The target is the bacterial CRISPR type III-B/RAMP module-associated protein Cmr5.

Target sequence: MKQMLEQKRAAHALRLVRLPAAQNRDWARKMATHINKTPIRILNNGLGQALAFLVADNGGARGDRRKESGVLYDHLTEWLCGEPDEAHPRRIYPAGDLLERLMEGDQAQYFRAQEEALALFVWLRKFADAYLKTEEQEGAR

Starting binder sequence: SEREWQIRARERAIRNLRRLARDFRRDVENDPAFRERYGLEFALQLERAIAEAVEELQRSLREMQ

This is the structural model for those sequences.
């Protein structure tokens, strides 16, 4: 059971880094940065604040979601919102906008969503480090 | 240049993805706690998914060169 959940998390994470946009240098660099910094923001300031940051960076709720922050935000919404299914077994909120659903939900849902988001970021970071980082971002070697 | 960057990025991604798969499988095989958490079946599925991504990157490199 636990092993199958990690498979679904890894699969969902891999889809993001394989997007065609990831072949663009600027997009890849910015997405890798968001993937590495967002879990830190969650840990320091909570899931709601981290999501609000992504929305603001994207230019607000009505902005073009093709920006890196908007794509990441929508990727998280897809993972946490909607009816649970085989590919998304840990959906917590009804279909809709993730930040709106967090504000409408209760504290127990919020903490479960935060735990699940952090678990997904473990895989997002692994794949971003492998697939998206530039030579300069790997210069920490 | 953008083309040179894309070539080097793909070469690096291939190396990094192969290392990730190799290290993950080694950890599953050699560390009981790691094996309990993930299991060999997941490690093999991850390895397969990574191999597909690597083949796509290699194909892309051949088309650029």
């Amino acid at each position: 059971m636990k092993q199958m959940l990690e498979q679904k998390r890894a699969a969902h994470a891999l889809r993001l880094v394989r997007l065609p946009a990831a072949q663009n240098r600027d997009w890849a660099r910015k997405m890798a940065t968001h993937i590495n910094k967002t879990p830190i923001r969650i840990l320091n300031n909570g899931l709601g604040q981290a999501l609000a940051f992504l929305v603001a960076d994207n230019g607000g709720a009505r902005g073009d979601r093709r920006k890196e922050s908007g794509v990441l935000y929508d990727h998280l919404t897809e993972w946490l919102c909607g009816e649970p299914d085989e590919a998304h077994p840990r959906r917590i909120y009804p279909a809709g906008d993730l930040l709106e659903r967090l504000m409408e939900g209760d504290q127990a849902q919020y903490f479960r969503a935060q735990e699940e988001a952090l678990a997904l970021f473990v895989w997002l970071r692994k794949f971003a480090d492998a697939y998206l980082k530039t030579e300069e971002q790997e210069g920490a070697r | 240049s953008e083309r040179e960057w894309q070539i080097r990025a793909r070469e690096r991604a291939i190396r990094n993805l192969r290392r990730l798969a190799r290290d993950f499988r080694r950890d599953v095989e050699n560390d009981p706690a790691f094996r309990e958490r993930y299991g060999l079946e997941f490690a093999l599925q991850l390895e397969r998914a990574i191999a597909e991504a690597v083949e796509e990157l290699q194909r892309s490199l051949r088309e650029m060169q």

All structures here, and all verdicts on whether binding rises, falls or holds steady, come from computation rather than measurement.

With the starting binder as the reference, what does Arg12Leu + Leu20Val + Arg37Glu do?

Prediction: The modelled interface deteriorates sharply, and the variant cannot be placed reliably on the target. In the reference, Arg12 forms salt bridges with target Glu135 and Glu138, Arg37 pairs with target Glu6, and Leu20 rests against target Phe127. Removing one positive charge, reversing another and shortening a hydrophobic side chain could each contribute.

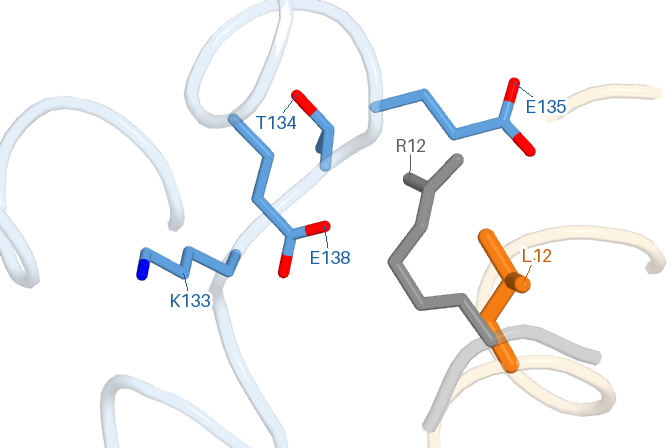
Arg12Leu beside target Lys133, Thr134, Glu135 and Glu138, with the old side chain gray, the new one orange and target residues blue. In every panel, a dashed line is a polar contact in that particular model; some don't hold up in repeat predictions, and the text doesn't count them.

How does the binder respond to Trp5Tyr + Gln6Tyr + Tyr38His?

Prediction: It ranks far lower, with no dependable binding geometry. Trp5 originally lies against target Asn24, Arg25 and Thr134, Gln6 hydrogen-bonds to the backbone of target Gln23, and Tyr38 meets target Glu6 and Trp123. Smaller rings at 5 and 38 may cover these surfaces less well.

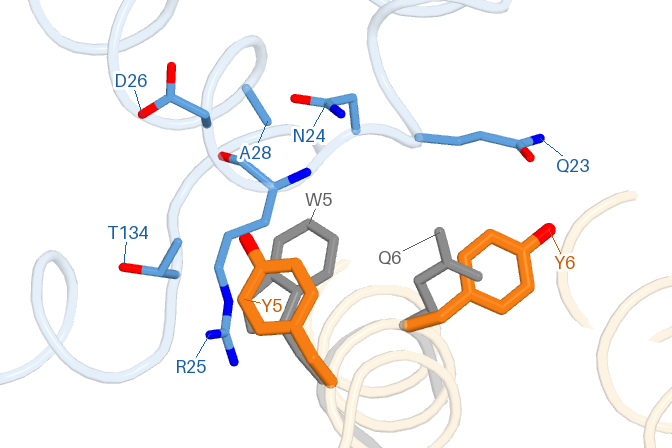
Trp5Tyr and Gln6Tyr, overlaid on the reference pose, with target Gln23, Asn24, Arg25 and Thr134.

What follows from Ser1Lys + Glu36Tyr + Gln45Arg?

Prediction: This step is predicted to be neutral, so the reference stays. Position 36 hydrogen-bonds to target Gln3 through its backbone, which tyrosine does just as glutamate does. Arg45 takes over the contact with target Gln7, and Lys1 gives up only a faint touch on target Arg25.

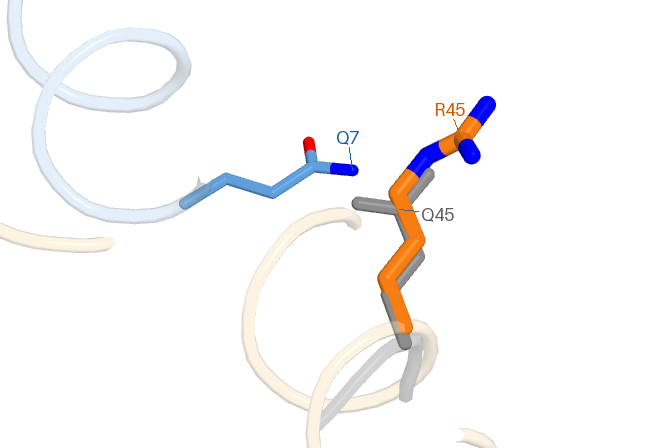
Gln45Arg beside target Gln7.

Where does Arg10His + Leu17Ile + Phe24Met leave the design?

Prediction: Predicted binding is much weaker, and the new contacts are uncertain. The reference uses Arg10 to hydrogen-bond with target Gln23, Leu17 to cover target Ala130 and Tyr131, and Phe24 to meet target Trp123. Isoleucine and methionine remain hydrophobic, so their shapes, or the shorter reach of histidine, may be the difficulty.

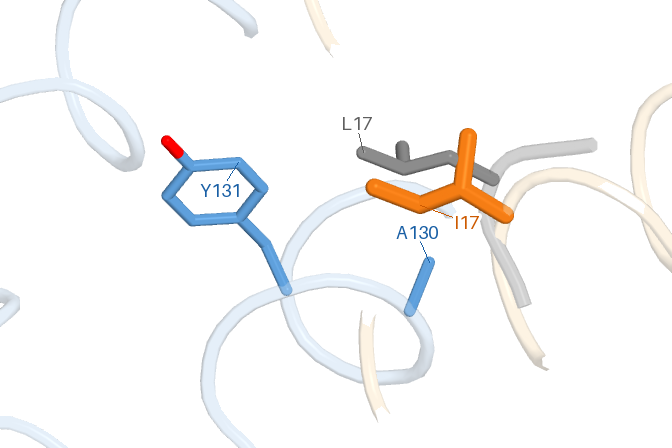
Leu17Ile, overlaid on the reference pose, with target Ala130 and Tyr131.

What is the effect of Trp5Ile + Arg37Ala + Leu46Phe?

Prediction: The combination is predicted to be strongly deleterious and yields no trustworthy complex. It removes the indole lying along target Asn24 and Arg25, as well as the salt bridge to target Glu6. It also puts a rigid ring where Leu46 fits against target Trp123 and Phe127, possibly crowding them.

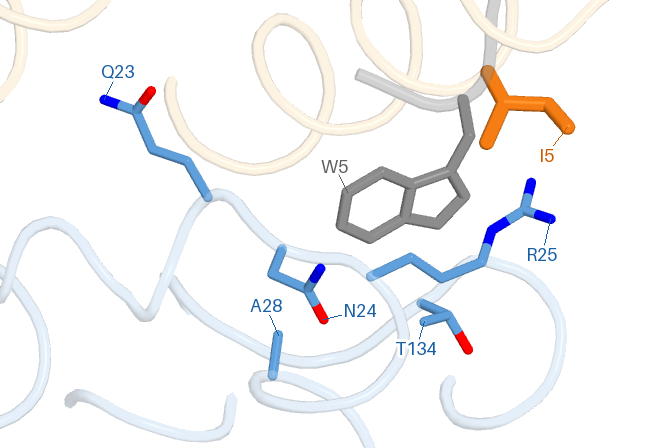
Trp5Ile, overlaid on the reference pose, with target Gln23, Asn24, Arg25 and Thr134.

How does Arg10Met + Ala13Gly + Arg37His fare?

Prediction: The modelled interaction gets much weaker, leaving the binder's position unresolved. Methionine cannot reproduce the hydrogen bond from Arg10 to target Gln23, and the mostly uncharged histidine is unlikely to keep a salt bridge with target Glu6. Glycine removes the methyl group touching target Tyr131 and may loosen the binder's first helix.

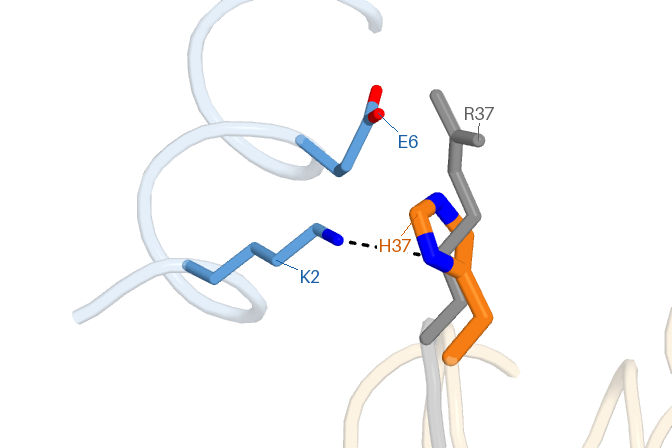
Arg37His beside target Lys2 and Glu6.

And if the mutations are Arg10Met + Phe24Tyr + Glu36Tyr?

Prediction: The variant ranks far below the reference and has no reliable placement. Tyr36 appears in the earlier neutral step, so suspicion falls more on the other two mutations. One takes away the hydrogen-bond donor for target Gln23, while the other adds a polar hydroxyl to the ring lying against target Trp123.

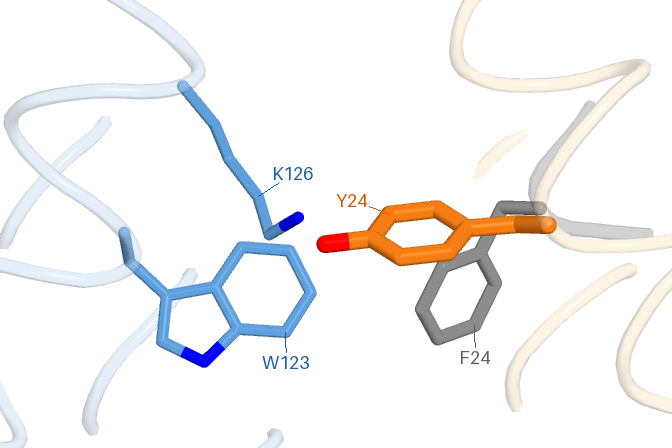
Phe24Tyr, overlaid on the reference pose, with target Trp123 and Lys126.

What happens with Tyr38Phe + Leu46Met + Glu52Pro?

Prediction: Predicted binding is far weaker, without a credible docked arrangement. Glu52 only grazes target Arg18, but proline lacks the backbone NH that a helix relies on and may distort the binder's third helix. The other mutations alter two side chains that contact target Trp123, so proline cannot be singled out.

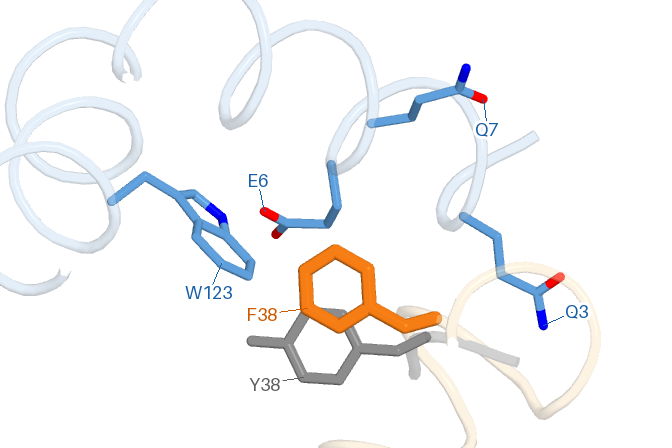
Tyr38Phe, overlaid on the reference pose, with target Gln3, Glu6, Gln7 and Trp123.

What should we expect of Arg8Gln + Leu46Lys + Leu57Ile?

Prediction: The modelled interface deteriorates greatly, and its geometry becomes uncertain. Lysine brings a charge to the position facing target Trp123 and Phe127, where burying it would probably be costly. The step also removes the salt bridge from Arg8 to target Glu135 and reshapes residue 57, which leans on target Tyr131.

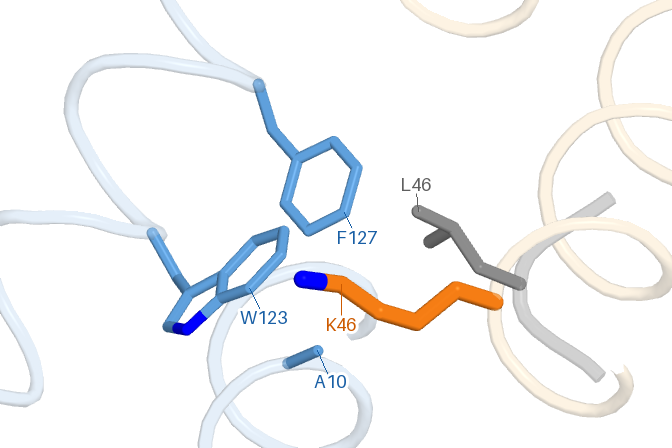
Leu46Lys, overlaid on the reference pose, with target Ala10, Trp123 and Phe127.

How does Leu20Phe + Ala53Tyr + Glu56Asp compare with the reference?

Prediction: It ranks much lower, and no convincing complex emerges. Leu20 and Ala53 sit against target Phe127 and Arg18 respectively, and there may be too little room for aromatic replacements. Aspartate keeps the charge of Glu56 but may fall short of its salt-bridge partner, target Arg18.

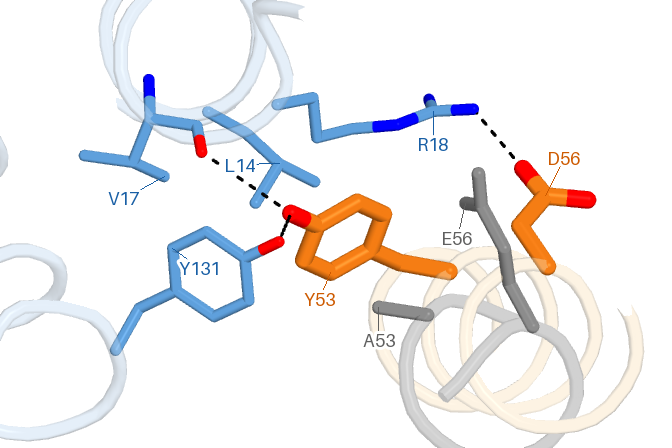
Ala53Tyr and Glu56Asp with target Leu14, Val17, Arg18 and Tyr131.

What comes of Glu11Arg + Arg37Gln + Gln45Trp?

Prediction: The modelled interface improves greatly, and this variant becomes the reference. Where Gln45 meets only target Gln7, Trp45 spreads across target Gln7, Ala10 and Ala11. Small alanines leave a shallow, nonpolar helix surface that suits a broad ring, a plausible source of the gain, although the mutation is not tested alone.

Position 11 has no lasting target contact before or after. Gln37 gives up the salt bridge to target Glu6 and merely brushes target Gln3, so that bridge is dispensable in this setting. Binder Arg12 also loses its packing against target Glu138.

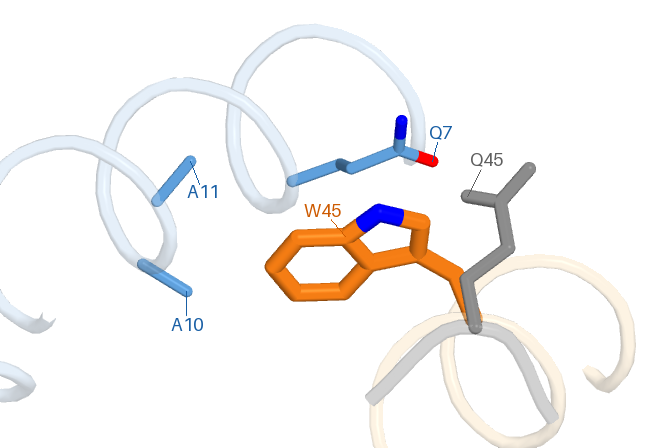
Gln45Trp with target Gln7, Ala10 and Ala11.

On this reference, what does Glu36Leu + Gly39Asn + Phe42Tyr do?

Prediction: Predicted binding is weaker. Tyr42 gains a hydrogen bond to the backbone of target Glu6 but loses the contact Phe42 makes with target Ala10, hinting that nonpolar fit matters more here. Leu36 loses a light touch on target Gln3, while Asn39 keeps one. An added contact between binder Ala13 and target Tyr131 does not compensate.

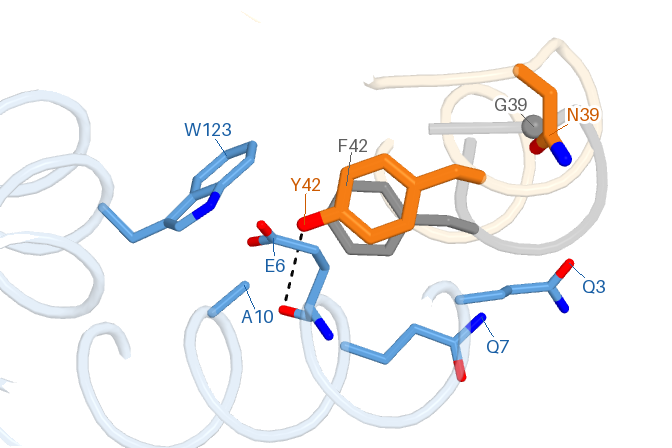
Phe42Tyr and Gly39Asn with target Gln3, Glu6, Gln7, Ala10 and Trp123.

Which way does Gln6Asn + Arg8Gly + Arg12Lys move the design?

Prediction: The modelled interaction gets weaker. The shorter Asn6 loses the hydrogen bond to the backbone of target Gln23, and Gly8 loses the salt bridge to target Glu135. Lys12 rests on target Thr134 and no longer pairs with target Glu138, suggesting that positive charge alone does not replace arginine's reach and forked tip.

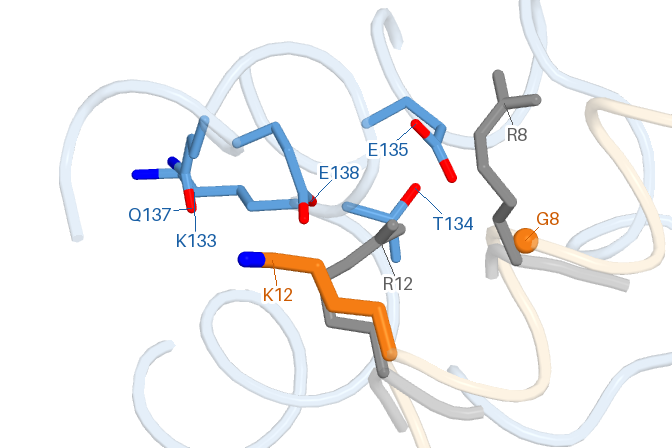
Arg12Lys and Arg8Gly with target Lys133, Thr134, Glu135 and Glu138.

What is the result of Asn16Trp + Gln37Leu + Tyr38Phe?

Prediction: These mutations are predicted to be highly deleterious together. Trp16 lies on target Asp129 and Ala130 but forfeits asparagine's hydrogen bond to the Ala130 backbone. Phe38 loses target Trp123, and Leu37 only skims target Lys2. Although binder Arg12 gains contacts, Arg10, Leu46 and Ala53 lose theirs with target Gln23, Phe127 and Arg18 respectively, which suggests that the whole binder shifts.

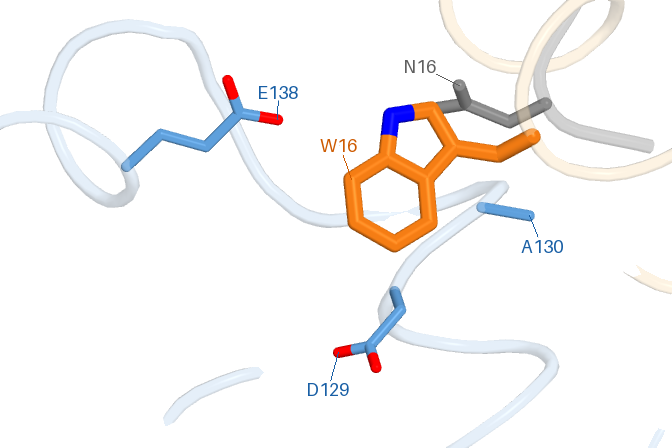
Asn16Trp with target Asp129, Ala130 and Glu138.

What about Glu2Ser + Asn16Lys + Tyr38Lys?

Prediction: The design ranks lower. New salt bridges link Lys16 to target Asp129 and Glu138, and Lys38 to target Glu6. However, positions 2 and 16 lose hydrogen bonds to the target backbone at Arg25 and Ala130, and position 38 leaves target Trp123. Binder Arg10, Leu46 and Ala53 lose the same contacts as in the previous step. The ion pairs, and added packing by binder Leu17 and Leu20, apparently do not repay these losses.

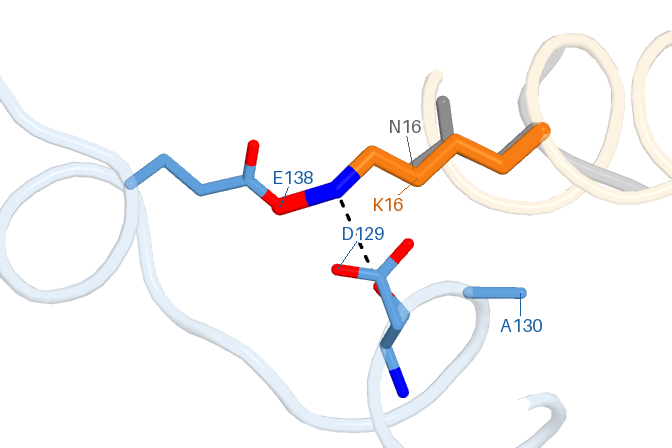
Asn16Lys with target Asp129, Ala130 and Glu138.

How does Val28Phe + Glu41Gly + Ala49Val turn out?

Prediction: Predicted binding is stronger, and all three mutations pass into the new reference. Their own contacts do not explain why: position 28 has no stable target partner, Gly41 just grazes target Gln7, and position 49 brushes target Leu14 as before.

Elsewhere, binder Arg12 regains packing against target Glu138, Asn16 hydrogen-bonds to the backbone of target Asp129, and Leu20 reaches target Lys126, while Ala53 leaves target Arg18. The benefit may therefore come indirectly, from a change in how the binder sits.

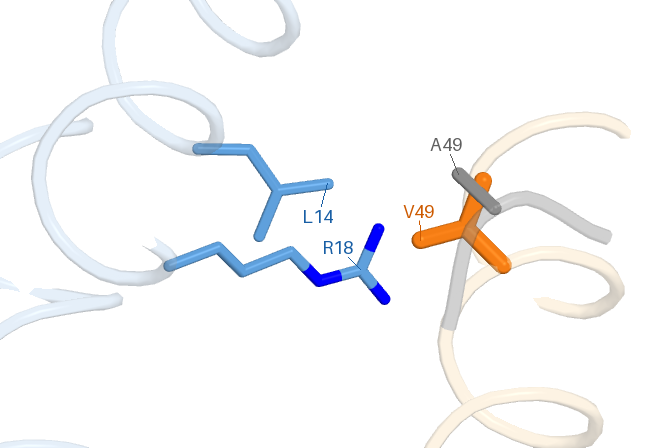
Ala49Val beside target Leu14 and Arg18.

From here, what follows from Trp5Gln + Leu17Trp + Phe42Ser?

Prediction: The modelled interaction gets far weaker, and the binder cannot be positioned with confidence. The step strips away the ring lying along target Gln23, Asn24 and Arg25, and the ring nestled among target Glu6, Gln7, Ala10 and Trp123. Tryptophan at 17 may also be too large for the space beside target Ala130 and Tyr131.

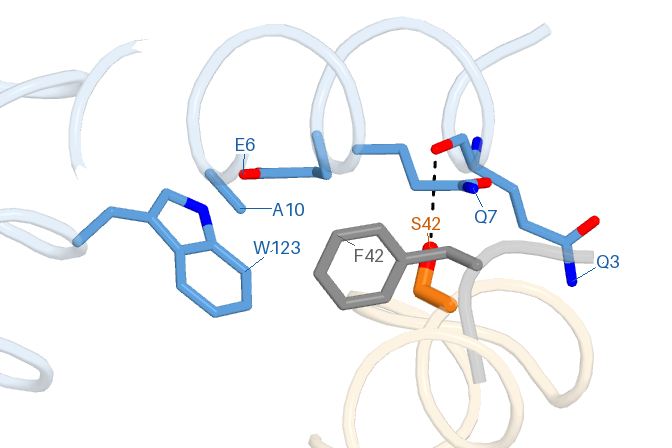
Phe42Ser with target Gln3, Glu6, Gln7, Ala10 and Trp123.

What does Gly39Glu + Phe42Leu + Leu46Phe bring?

Prediction: The modelled interface deteriorates markedly. Leu42 touches target Gln3, Glu6 and Gln7 but no longer Ala10 or Trp123. Phe46 keeps leucine's partners, and position 39 remains marginal. Binder Tyr38 also loses target Trp123, Trp45 loses target Ala11, and Gln37 loses a hydrogen bond to target Glu6. Exchanging the ring and the branched chain may unsettle the surrounding cluster.

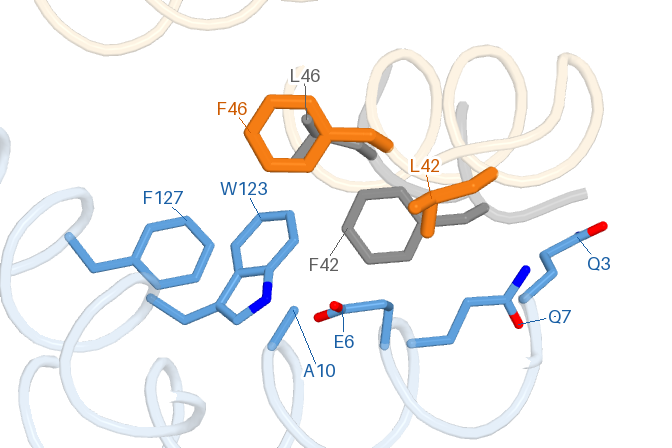
Phe42Leu and Leu46Phe with target Glu6, Gln7, Ala10, Trp123 and Phe127.

How does the design respond to Trp5Thr + Arg12Asn + Leu20Glu?

Prediction: It ranks far lower, with no dependable model of the complex. Threonine offers much less surface to target residues 23 to 25. Asparagine cannot keep arginine's salt bridge to target Glu138 and may not reach the backbone of target Lys133. Glutamate at 20 could pair with target Lys126, but probably suits the neighbouring Phe127 poorly.

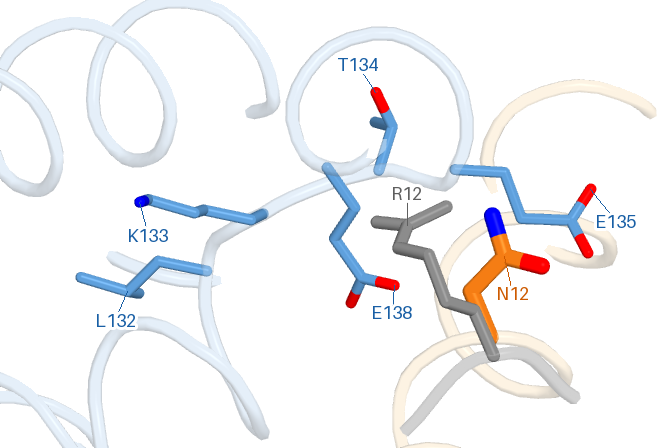
Arg12Asn with target Lys133, Thr134, Glu135 and Glu138.

The best design overall carries Glu11Arg + Val28Phe + Arg37Gln + Glu41Gly + Gln45Trp + Ala49Val. It ranks far higher than the starting binder, and its interface is predicted with confidence.

Final binder sequence: SEREWQIRARRRAIRNLRRLARDFRRDFENDPAFREQYGLGFALWLERVIAEAVEELQRSLREMQ

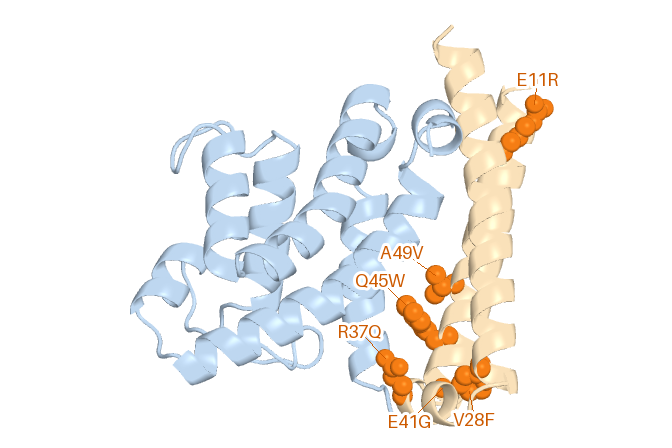
The final complex, with the target pale blue, the binder pale orange and side chains that differ from the start as orange spheres.

What, then, does this target want from a binder? Because mutations come in groups, the preferences at single positions are inferences. The predictions favor a closely fitted hydrophobic core, with binder Phe24, Tyr38, Phe42 and Leu46 around target Trp123, Leu20 and Leu46 against target Phe127, and Leu17 against target Ala130 and Tyr131. Next to this core, they favor a broad ring at 45 covering target Gln7, Ala10 and Ala11.

Around the rim, they favor Trp5 along target residues 23 to 25, Gln6 and Asn16 hydrogen-bonding to the target backbone, and arginine at 12 pairing with target Glu138. An uncharged glutamine at 37 suffices beside target Glu6. The predictions disfavor combinations that put charge into the core, resize its side chains, shrink Trp5, place proline within a helix, or trade aromatic packing and backbone hydrogen bonds for extra salt bridges.